Editing an antibody Fv against a plant UBC core domain

The starting design is an antibody Fv, modelled against mostly loop residues of a UBC core domain-containing protein from Pentapetalae.

Target: MDDGDDIYMRSWTGTIIGPHNSVHEGRIYQLKLFCDKDYPEKPPTVRFHSRVNMTCVNHETGVVEPKKFGILANWQREYTMEDILTQLKKEMAAPHNRKLVQPPEGTYF

Starting design: VH: EVKLEESGGGLVQPGGSMKLSCAASGFTFSKVYLDWVRQSPEKGLEWVAEIERKSDDYATNYAESVKGRFTISRDDSRSVVYLQMNNLKPEDTGIYYCTGNSNQYWGQGTTLTVSS VL: DIVLTQSPASLAVSLGQRATISCRASESDSNDDHVVRNWFQQKAGQPPKFLIYATSLLNSGVPARFSGSGSGTDFSLIIHPVEEDDTAVYFCQQFSEDSTTFGGGTKLEIK

Folding the sequences together gives this model.
């Protein structure tokens, strides 16, 4: 299990640089993506480590709530971790997120 | 330190016009949304208008009660936001606050009284 | 149109006790889970002060005795323990991408 054979639980670290023309601009966000035994049939669990205020992110835990984030809500087994991160970056720039007050930079869940 | 300072309020007769100004400092003015919010005893706090950033083409939105009569504008080089108010009605009476960053920053307010 | 109804309109709370202020949105927009719920404090003769954002996050400098919670159309501000300095009117707010609505306010007095 601890040698990384992809058999069971896998954890990836992701990084997002806040998109231009957003309240997230210039910030570096660290995330964890966790795959259990049901991956890739089910999406990974996605959690921000860096504090962020987005409508799809639980403000207490940092978990991206699948019901509120399209790629996780309508998961397909062909989607990748890069697809998730790309769509999260696009979500940061969406109209409903671009005005949100953000926690102080450098704070964590 | 963030500062927002409104000016231009006063007494005006119904049907008159007035222009409010708000000078801002302590944040990157060009990167924040700016709003006007007013307060009266009868209606409490009431959002009036917003103006978005240059990167959003300075898009504006207005409360239905002021559409067509009020115009919000901004001058990023001077860090000032304006509210031009035309065809004023008694119902427009109140304290007008300049706010920034989605109502995180508030000025002290300037009072508008519309009365004959 | 969304209406925010605050309750109670006023309350008097003994020093050191708990104050709970409720806010209810007239409807939940099921096509827009993107609404944001904030709280403001306004002391006599002052502008509103930004207190809580995103339902439960404290603005910088706000004491930990303030907290917020909520789900669906209902959200609350809790002050525990109440201190003398908390005498104010408290406003809830629902903010979405192109609209902002404030509640009618709740006056808190310390007995």
């Amino acid at each position: 299990m601890d040698d990384g054979d992809d058999i069971y639980m896998r954890s990836w670290t992701g990084t997002i640089i806040g998109p231009h023309n957003s309240v997230h601009e210039g910030r570096i966000y660290q995330l964890k993506l966790f795959c259990d035994k049901d991956y890739p049939e089910k999406p990974p669990t996605v959690r921000f480590h860096s504090r962020v205020n987005m409508t799809c992110v639980n403000h207490e835990t940092g978990v991206v709530e699948p019901k509120k984030f399209g790629i996780l809500a309508n998961w397909q087994r062909e989607y990748t971790m890069e697809d998730i991160l790309t769509q999260l970056k696009k979500e940061m720039a969406a109209p409903h997120n671009r005005k949100l007050v953000q926690p102080p930079e450098g704070t964590y869940f | 330190e963030v500062k927002l300072e409104e000016s231009g309020g006063g007494l005006v007769q119904p049907g008159g016009s007035m222009k409010l100004s708000c000078a801002a400092s302590g944040f990157t003015f060009s990167k924040v949304y700016l709003d006007w919010v007013r307060q009266s005893p009868e209606k409490g706090l009431e959002w009036v208008a917003e103006i978005e950033r240059k990167s959003d083409d300075y898009a504006t939105n207005y409360a239905e009660s002021v559409k067509g009569r009020f115009t919000i504008s901004r001058d990023d080089s001077r860090s000032v936001v304006y509210l031009q108010m035309n065809n004023l009605k008694p119902e427009d009476t109140g304290i007008y606050y300049c706010t920034g960053n989605s109502n995180q920053y508030w000025g002290q307010g300037t009072t508008l009284t519309v009365s004959s | 149109d969304i209406v925010l109804t605050q309750s109670p309109a006023s309350l008097a709370v003994s020093l050191g006790q708990r104050a709970t202020i409720s806010c209810r949105a007239s409807e939940s927009d099921s096509n827009d889970d993107h609404v944001v719920r904030n709280w403001f404090q306004q002391k006599a003769g002052q502008p509103p002060k930004f207190l809580i954002y995103a339902t439960s996050l404290l603005n910088s400098g706000v004491p930990a005795r303030f907290s917020g919670s909520g789900s669906g159309t209902d959200f609350s501000l809790i002050i525990h323990p109440v201190e003398e300095d908390d005498t104010a009117v408290y406003f809830c707010q629902q903010f979405s991408e192109d609209s902002t609505t404030f509640g009618g306010g709740t006056k808190l007095e310390i007995k």

Numbering is sequential along each chain, with binder residues marked heavy or light. Heavy Glu50, Glu52 and Asp56 form salt bridges in the target's Arg98–Lys99 patch, beside heavy Tyr33. Light Val36 rests against target Leu100, light Phe50 and Tyr53 against target Val101, and light Leu57 against target His59.

All structures and outcomes here are computed predictions, untested by experiment. Each round is compared with the working design, the best so far, which carries on unchanged unless an edit is kept.

Round 1. Light p.Phe95Ile replaces a CDR-L3 ring that grazes target Lys99. Is the variant predicted to bind more tightly or more loosely than the working design? Result: More loosely. No reliable pose emerges. With so little direct contact at stake, the ring may matter by supporting its own loop.

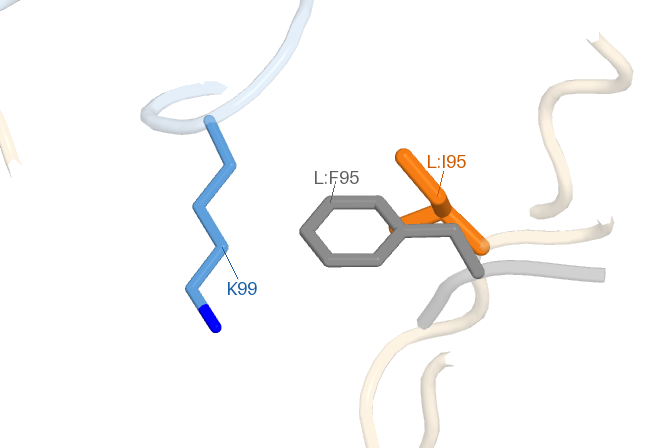
Light p.Phe95Ile beside target Lys99, with the old side chain gray, the new one orange and target residues blue. Throughout, dashed lines are the polar contacts of just the one model drawn; a bond that most other predictions lack is treated as absent in the text.

Round 2. Light p.Phe95Leu puts a differently branched side chain in place of that ring near target Lys99. Where does its predicted binding stand? Result: Behind the working design. Its placement is again uncertain, suggesting that hydrophobicity alone cannot replace an aromatic ring here.

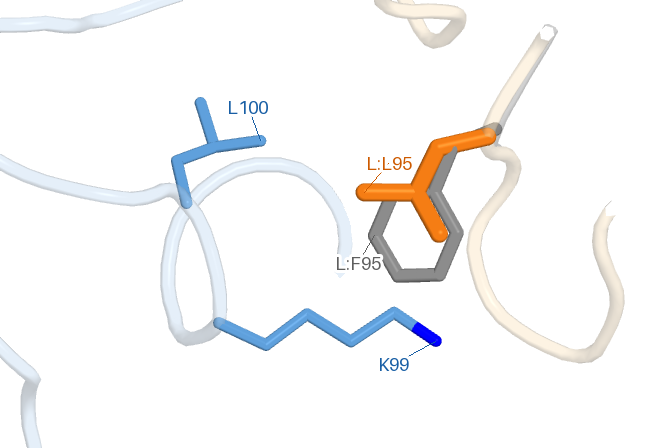
Light p.Phe95Leu beside target Lys99 and Leu100.

Round 3. Heavy p.Arg53Pro removes a CDR-H2 arginine that only brushes target Asn21 and Ser22. Is the variant expected to bind less well than the working design? Result: No, comparable binding is predicted. Proline makes no lasting contact, while light Tyr53 gains target Gln102 and Pro103, and light Glu97 gains target His96. In this pose the arginine seems to contribute little.

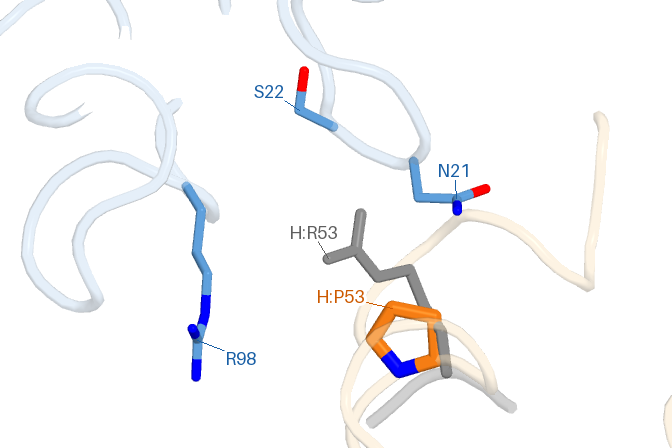
Heavy p.Arg53Pro beside target Asn21, Ser22 and Arg98.

Round 4. Light p.Asp33Gly strips a CDR-L1 acid at the edge of target Thr55 and Lys68. Claim: predicted binding stays about equal. True or false? Result: False; the variant is predicted to bind worse. The model cannot place it with confidence. Losing a negative charge near the lysine, or loosening the loop, could be responsible.

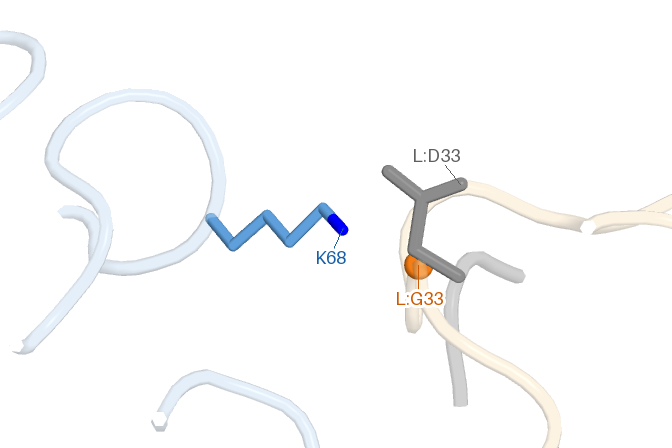
Light p.Asp33Gly beside target Lys68.

Round 5. Heavy p.Ser102Gln lengthens a CDR-H3 residue that hydrogen-bonds to the backbone of target Lys99. Is predicted binding tighter or looser? Result: Tighter, and the edit is kept. Glutamine bonds to the same backbone, so that contact alone does not explain the gain. Its longer polar side chain may fit the gap better.

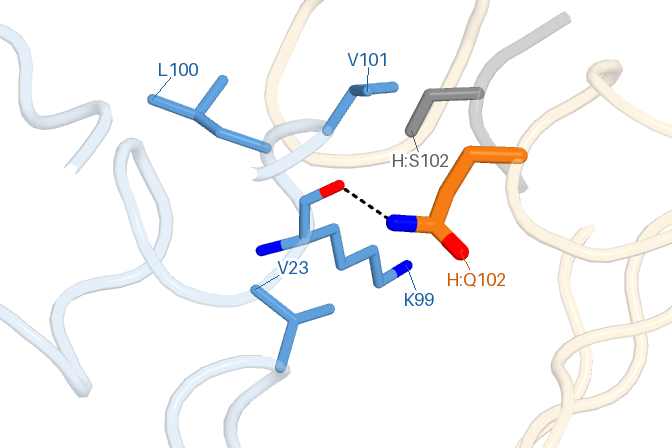
Heavy p.Ser102Gln beside target Val23, Lys99, Leu100 and Val101.

Round 6. Light p.Asp33Glu extends the acid, which now lies against target Lys68. Where does this variant stand in predicted binding? Result: Level with the working design. Glutamate only skims target Thr55 and Lys68. Given the glycine result, having an acid here may count for more than close contact.

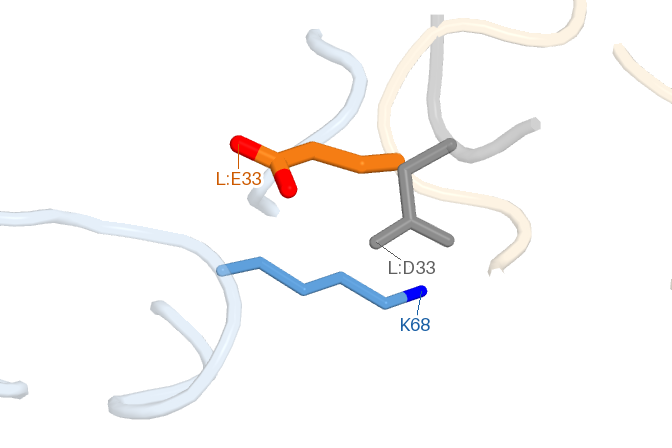
Light p.Asp33Glu beside target Lys68.

Round 7. Heavy p.Arg53Asn shortens and neutralizes an arginine that now hydrogen-bonds to the backbone of target Ser22 and forms a salt bridge with target Glu25. Is the variant expected to bind less well? Result: Yes, much weaker binding is predicted. No dependable pose is found. Asparagine probably lacks the reach and charge for these contacts, which were absent when proline was tolerated.

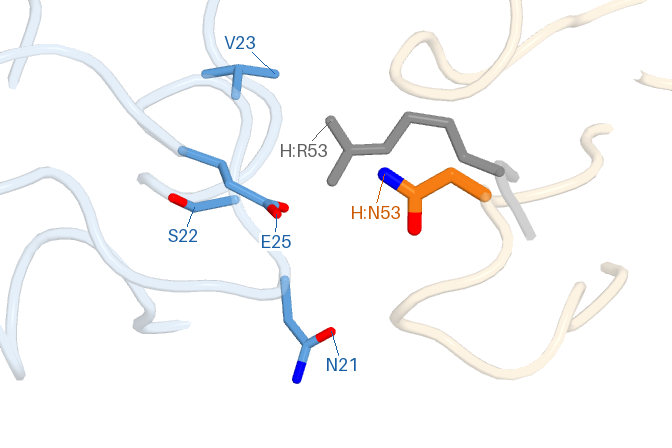
Heavy p.Arg53Asn beside target Asn21, Ser22, Val23 and Glu25.

Round 8. Heavy p.Arg53Lys offers another base in place of the arginine linking target Ser22 and Glu25. Claim: the variant and the working design are predicted to bind about equally. True or false? Result: True. Lysine preserves the hydrogen bond and salt bridge. Light His34 gains target Thr55, while heavy Asp56 comes near the like charge of target Glu25. A long, positive side chain appears sufficient.

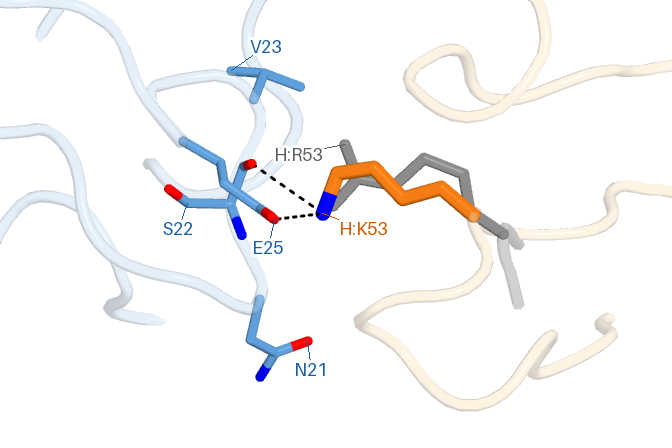
Heavy p.Arg53Lys beside target Asn21, Ser22, Val23 and Glu25.

Round 9. Heavy p.Arg53Gly deletes the side chain that reaches target Ser22 and Glu25. Is the variant predicted to be a tighter or a looser binder? Result: Far looser. Its position on the target is unresolved. As with asparagine, losing the arginine's polar contacts is a likely cause, perhaps compounded by a more flexible loop.

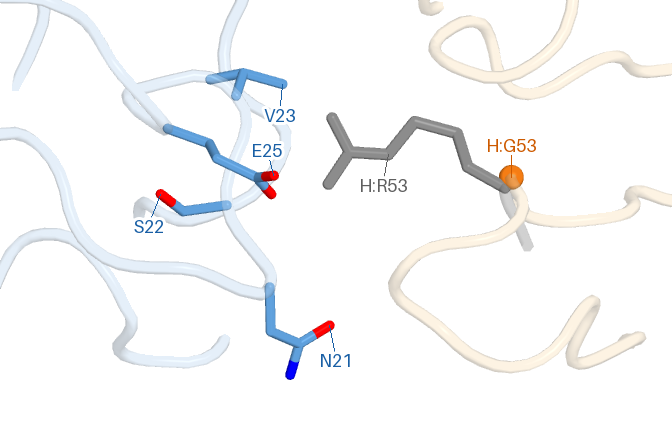
Heavy p.Arg53Gly, with the variant laid onto the earlier design's pose, beside target Asn21, Ser22, Val23 and Glu25.

Round 10. Light p.Phe95Trp enlarges the ring, which now rests on target Lys99. Where does predicted binding stand? Result: Level with the working design. Tryptophan holds no persistent target contact. Light Asp33 gains a salt bridge to target Lys68, and at target His59 light Ser56 gains a hydrogen bond as light Ala54 loses touch. This fits a supporting role for an aromatic ring, although isoleucine and leucine were tried in an earlier design.

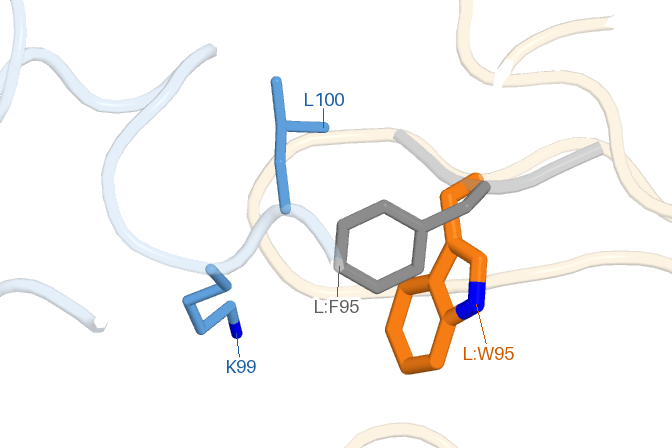
Light p.Phe95Trp beside target Lys99 and Leu100.

Round 11. Heavy p.Asp56Ala removes a CDR-H2 acid that pairs with target Arg98. Is the variant expected to bind less well than the working design? Result: Yes, far weaker binding is predicted. The complex has no trustworthy pose. Alanine cannot form the salt bridge, which probably helps anchor this loop.

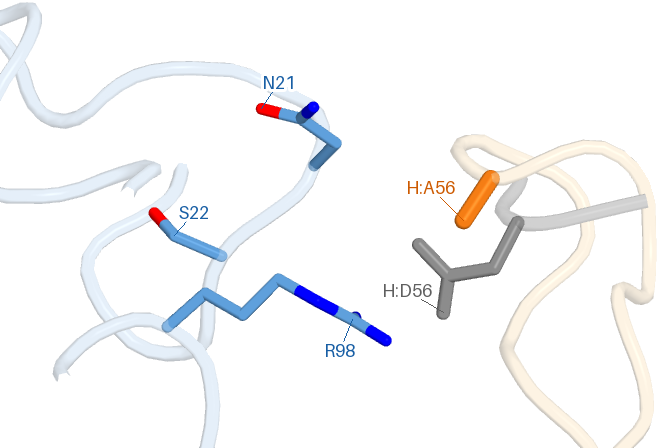
Heavy p.Asp56Ala beside target Asn21, Ser22 and Arg98.

Round 12. Heavy p.Glu52Tyr puts a ring in place of the CDR-H2 acid bridging target Arg98 and Lys99. Claim: predicted binding is about equal. True or false? Result: False; the variant is predicted to bind far worse. The model settles on no convincing arrangement. A bulky, neutral tyrosine likely leaves these positive charges poorly compensated and may crowd them.

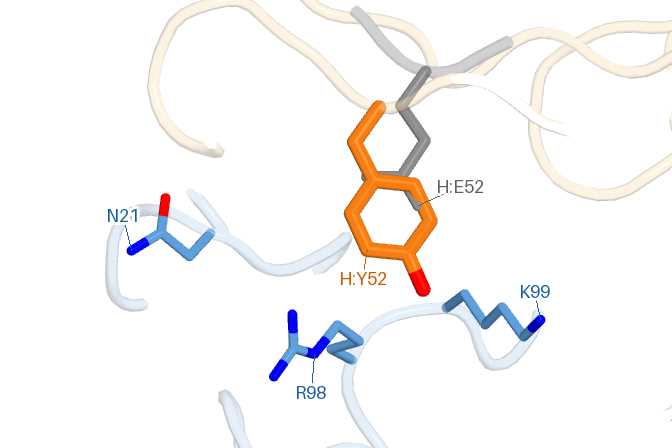
Heavy p.Glu52Tyr beside target Asn21, Arg98 and Lys99.

Round 13. Heavy p.Gln102Phe replaces the glutamine bonded to the backbone of target Lys99. Is predicted binding tighter or looser? Result: Much looser. No credible pose remains. Unlike serine and glutamine, phenylalanine has no side-chain hydrogen-bond donor, and its rigid ring may not fit.

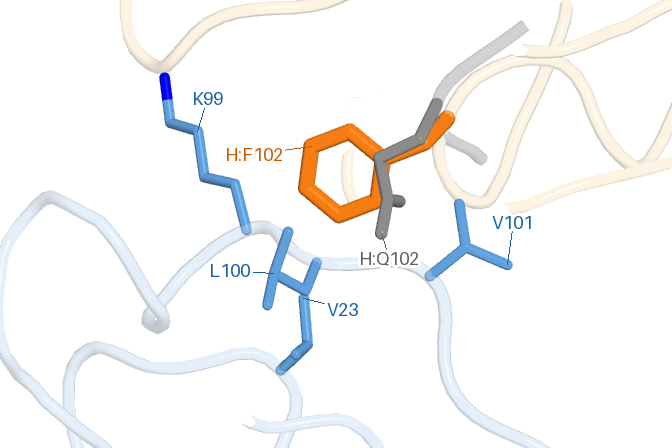
Heavy p.Gln102Phe beside target Val23, Lys99, Leu100 and Val101.

Round 14. Light p.Val35Leu lengthens a CDR-L1 residue with no stable target contact. Where does the variant stand in predicted binding? Result: Far ahead, and it becomes the working design. Leucine nestles against target Asn53, Thr55 and Leu100, apparently filling space that valine cannot reach. Other contacts shift too. Heavy Arg53 presses against target Glu25, light Asp32 meets target Thr55, and light Phe95 meets target Val101. Heavy Gln104, light His34 and light Val36 let go of target Val101, His96 and Leu100, respectively.

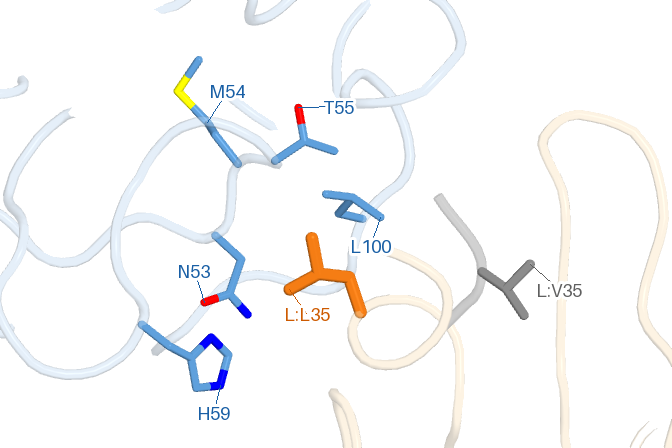
Light p.Val35Leu, with the old binder laid onto the new pose, beside target Asn53, Met54, Thr55, His59 and Leu100.

Round 15. Light p.Tyr53Met replaces a framework ring lying along target Val101, Gln102 and Pro103. Is the variant expected to bind less well? Result: Yes, much weaker binding is predicted. Of that stretch, methionine holds only Val101. Heavy Gln104, light Val36 and light Phe50 regain contacts, while light Asp32 and Phe95 lose those just acquired. A flat ring probably covers this surface better than a flexible chain.

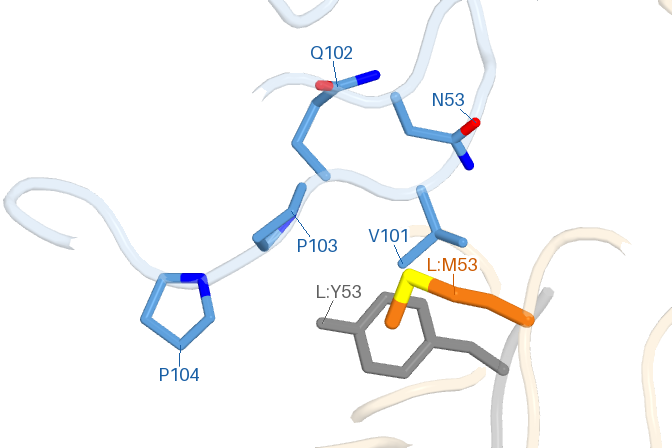
Light p.Tyr53Met beside target Asn53, Val101, Gln102, Pro103 and Pro104.

Round 16. Light p.Asn31Asp adds a charge at a CDR-L1 position with no regular target contact. Claim: predicted binding stays about equal. True or false? Result: True. Aspartate also stays clear, and heavy Arg53 loses some packing against target Glu25. The position is probably too remote for the charge to matter.

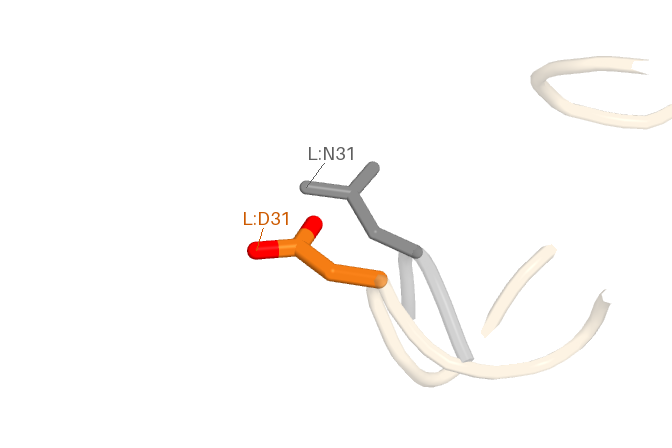
Light p.Asn31Asp, with no target residue close enough to be drawn.

Round 17. Heavy p.Asp56Glu lengthens the acid that pairs with target Arg98 and sits near the like charge of target Glu25. Is predicted binding tighter or looser? Result: Far looser. Glutamate lies against target Asn21, and the salt bridge is gone. Heavy Ser55 loses its hydrogen bond to target Glu25, heavy Arg53 its packing there, and light Asp32 its touch on target Thr55. The contacts shed in round 14 return. Taken with alanine, this suggests that the site needs aspartate's length as well as its charge.

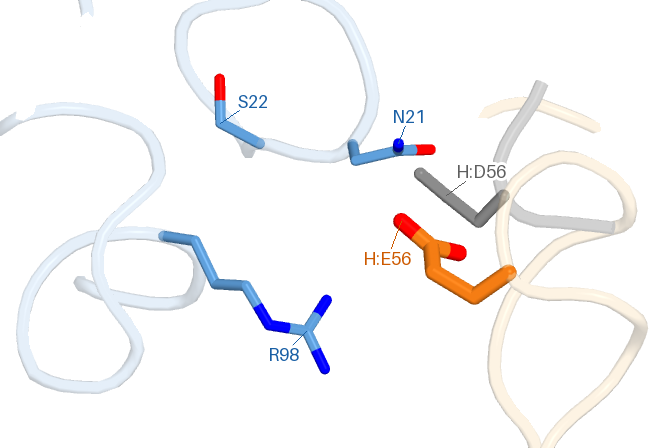
Heavy p.Asp56Glu beside target Asn21, Ser22 and Arg98.

Round 18. Light p.Leu35Tyr replaces the leucine seated against target Asn53, Thr55 and Leu100. Where does predicted binding stand? Result: Level with the working design, so leucine stays. Tyrosine contacts target Met54, Thr55 and Leu100 and hydrogen-bonds to the backbone of target Met54 and Val57. Both side chains outreach valine, which may be what matters; the new bonds bring no evident net gain.

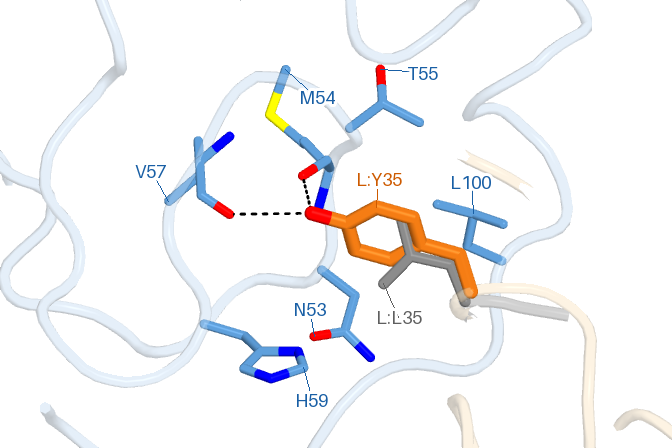
Light p.Leu35Tyr beside target Asn53, Met54, Thr55, Val57, His59 and Leu100.

The best design overall carries heavy p.Ser102Gln/light p.Val35Leu. It is predicted to bind far better than the starting design, with a confidently modelled interface.

Final design: VH: EVKLEESGGGLVQPGGSMKLSCAASGFTFSKVYLDWVRQSPEKGLEWVAEIERKSDDYATNYAESVKGRFTISRDDSRSVVYLQMNNLKPEDTGIYYCTGNQNQYWGQGTTLTVSS VL: DIVLTQSPASLAVSLGQRATISCRASESDSNDDHLVRNWFQQKAGQPPKFLIYATSLLNSGVPARFSGSGSGTDFSLIIHPVEEDDTAVYFCQQFSEDSTTFGGGTKLEIK

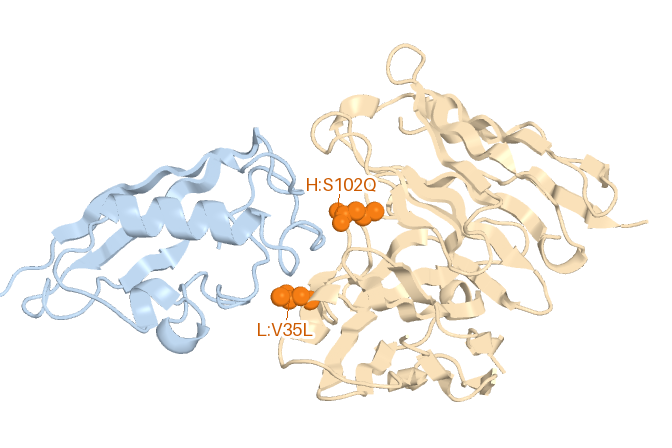
The whole final complex, with the target pale blue, the binder pale orange and the side chains that differ from the start as orange spheres.

For this target, the predictions favor acids around its Arg98 and Lys99: glutamate at heavy 52 and the shorter aspartate at heavy 56, joined by the unvaried heavy Glu50 and light Glu97. They favor arginine or lysine at heavy 53 once that position engages target Ser22 and Glu25. At heavy 102 they favor glutamine, which bonds to the backbone of target Lys99 and, in the final design, also touches target Val101.

On the light chain, they favor leucine or tyrosine at 35 to reach target Thr55 and Leu100, and tyrosine at 53 along target Val101 to Pro103. An aromatic ring at light 95 and an acid at light 33 appear helpful, while light 31 accepts asparagine or aspartate.

The predictions argue against removing the tested acids, lengthening heavy Asp56, or putting asparagine or glycine at heavy 53. They also disfavor phenylalanine at heavy 102 and aliphatic replacements for the rings at light 53 and 95.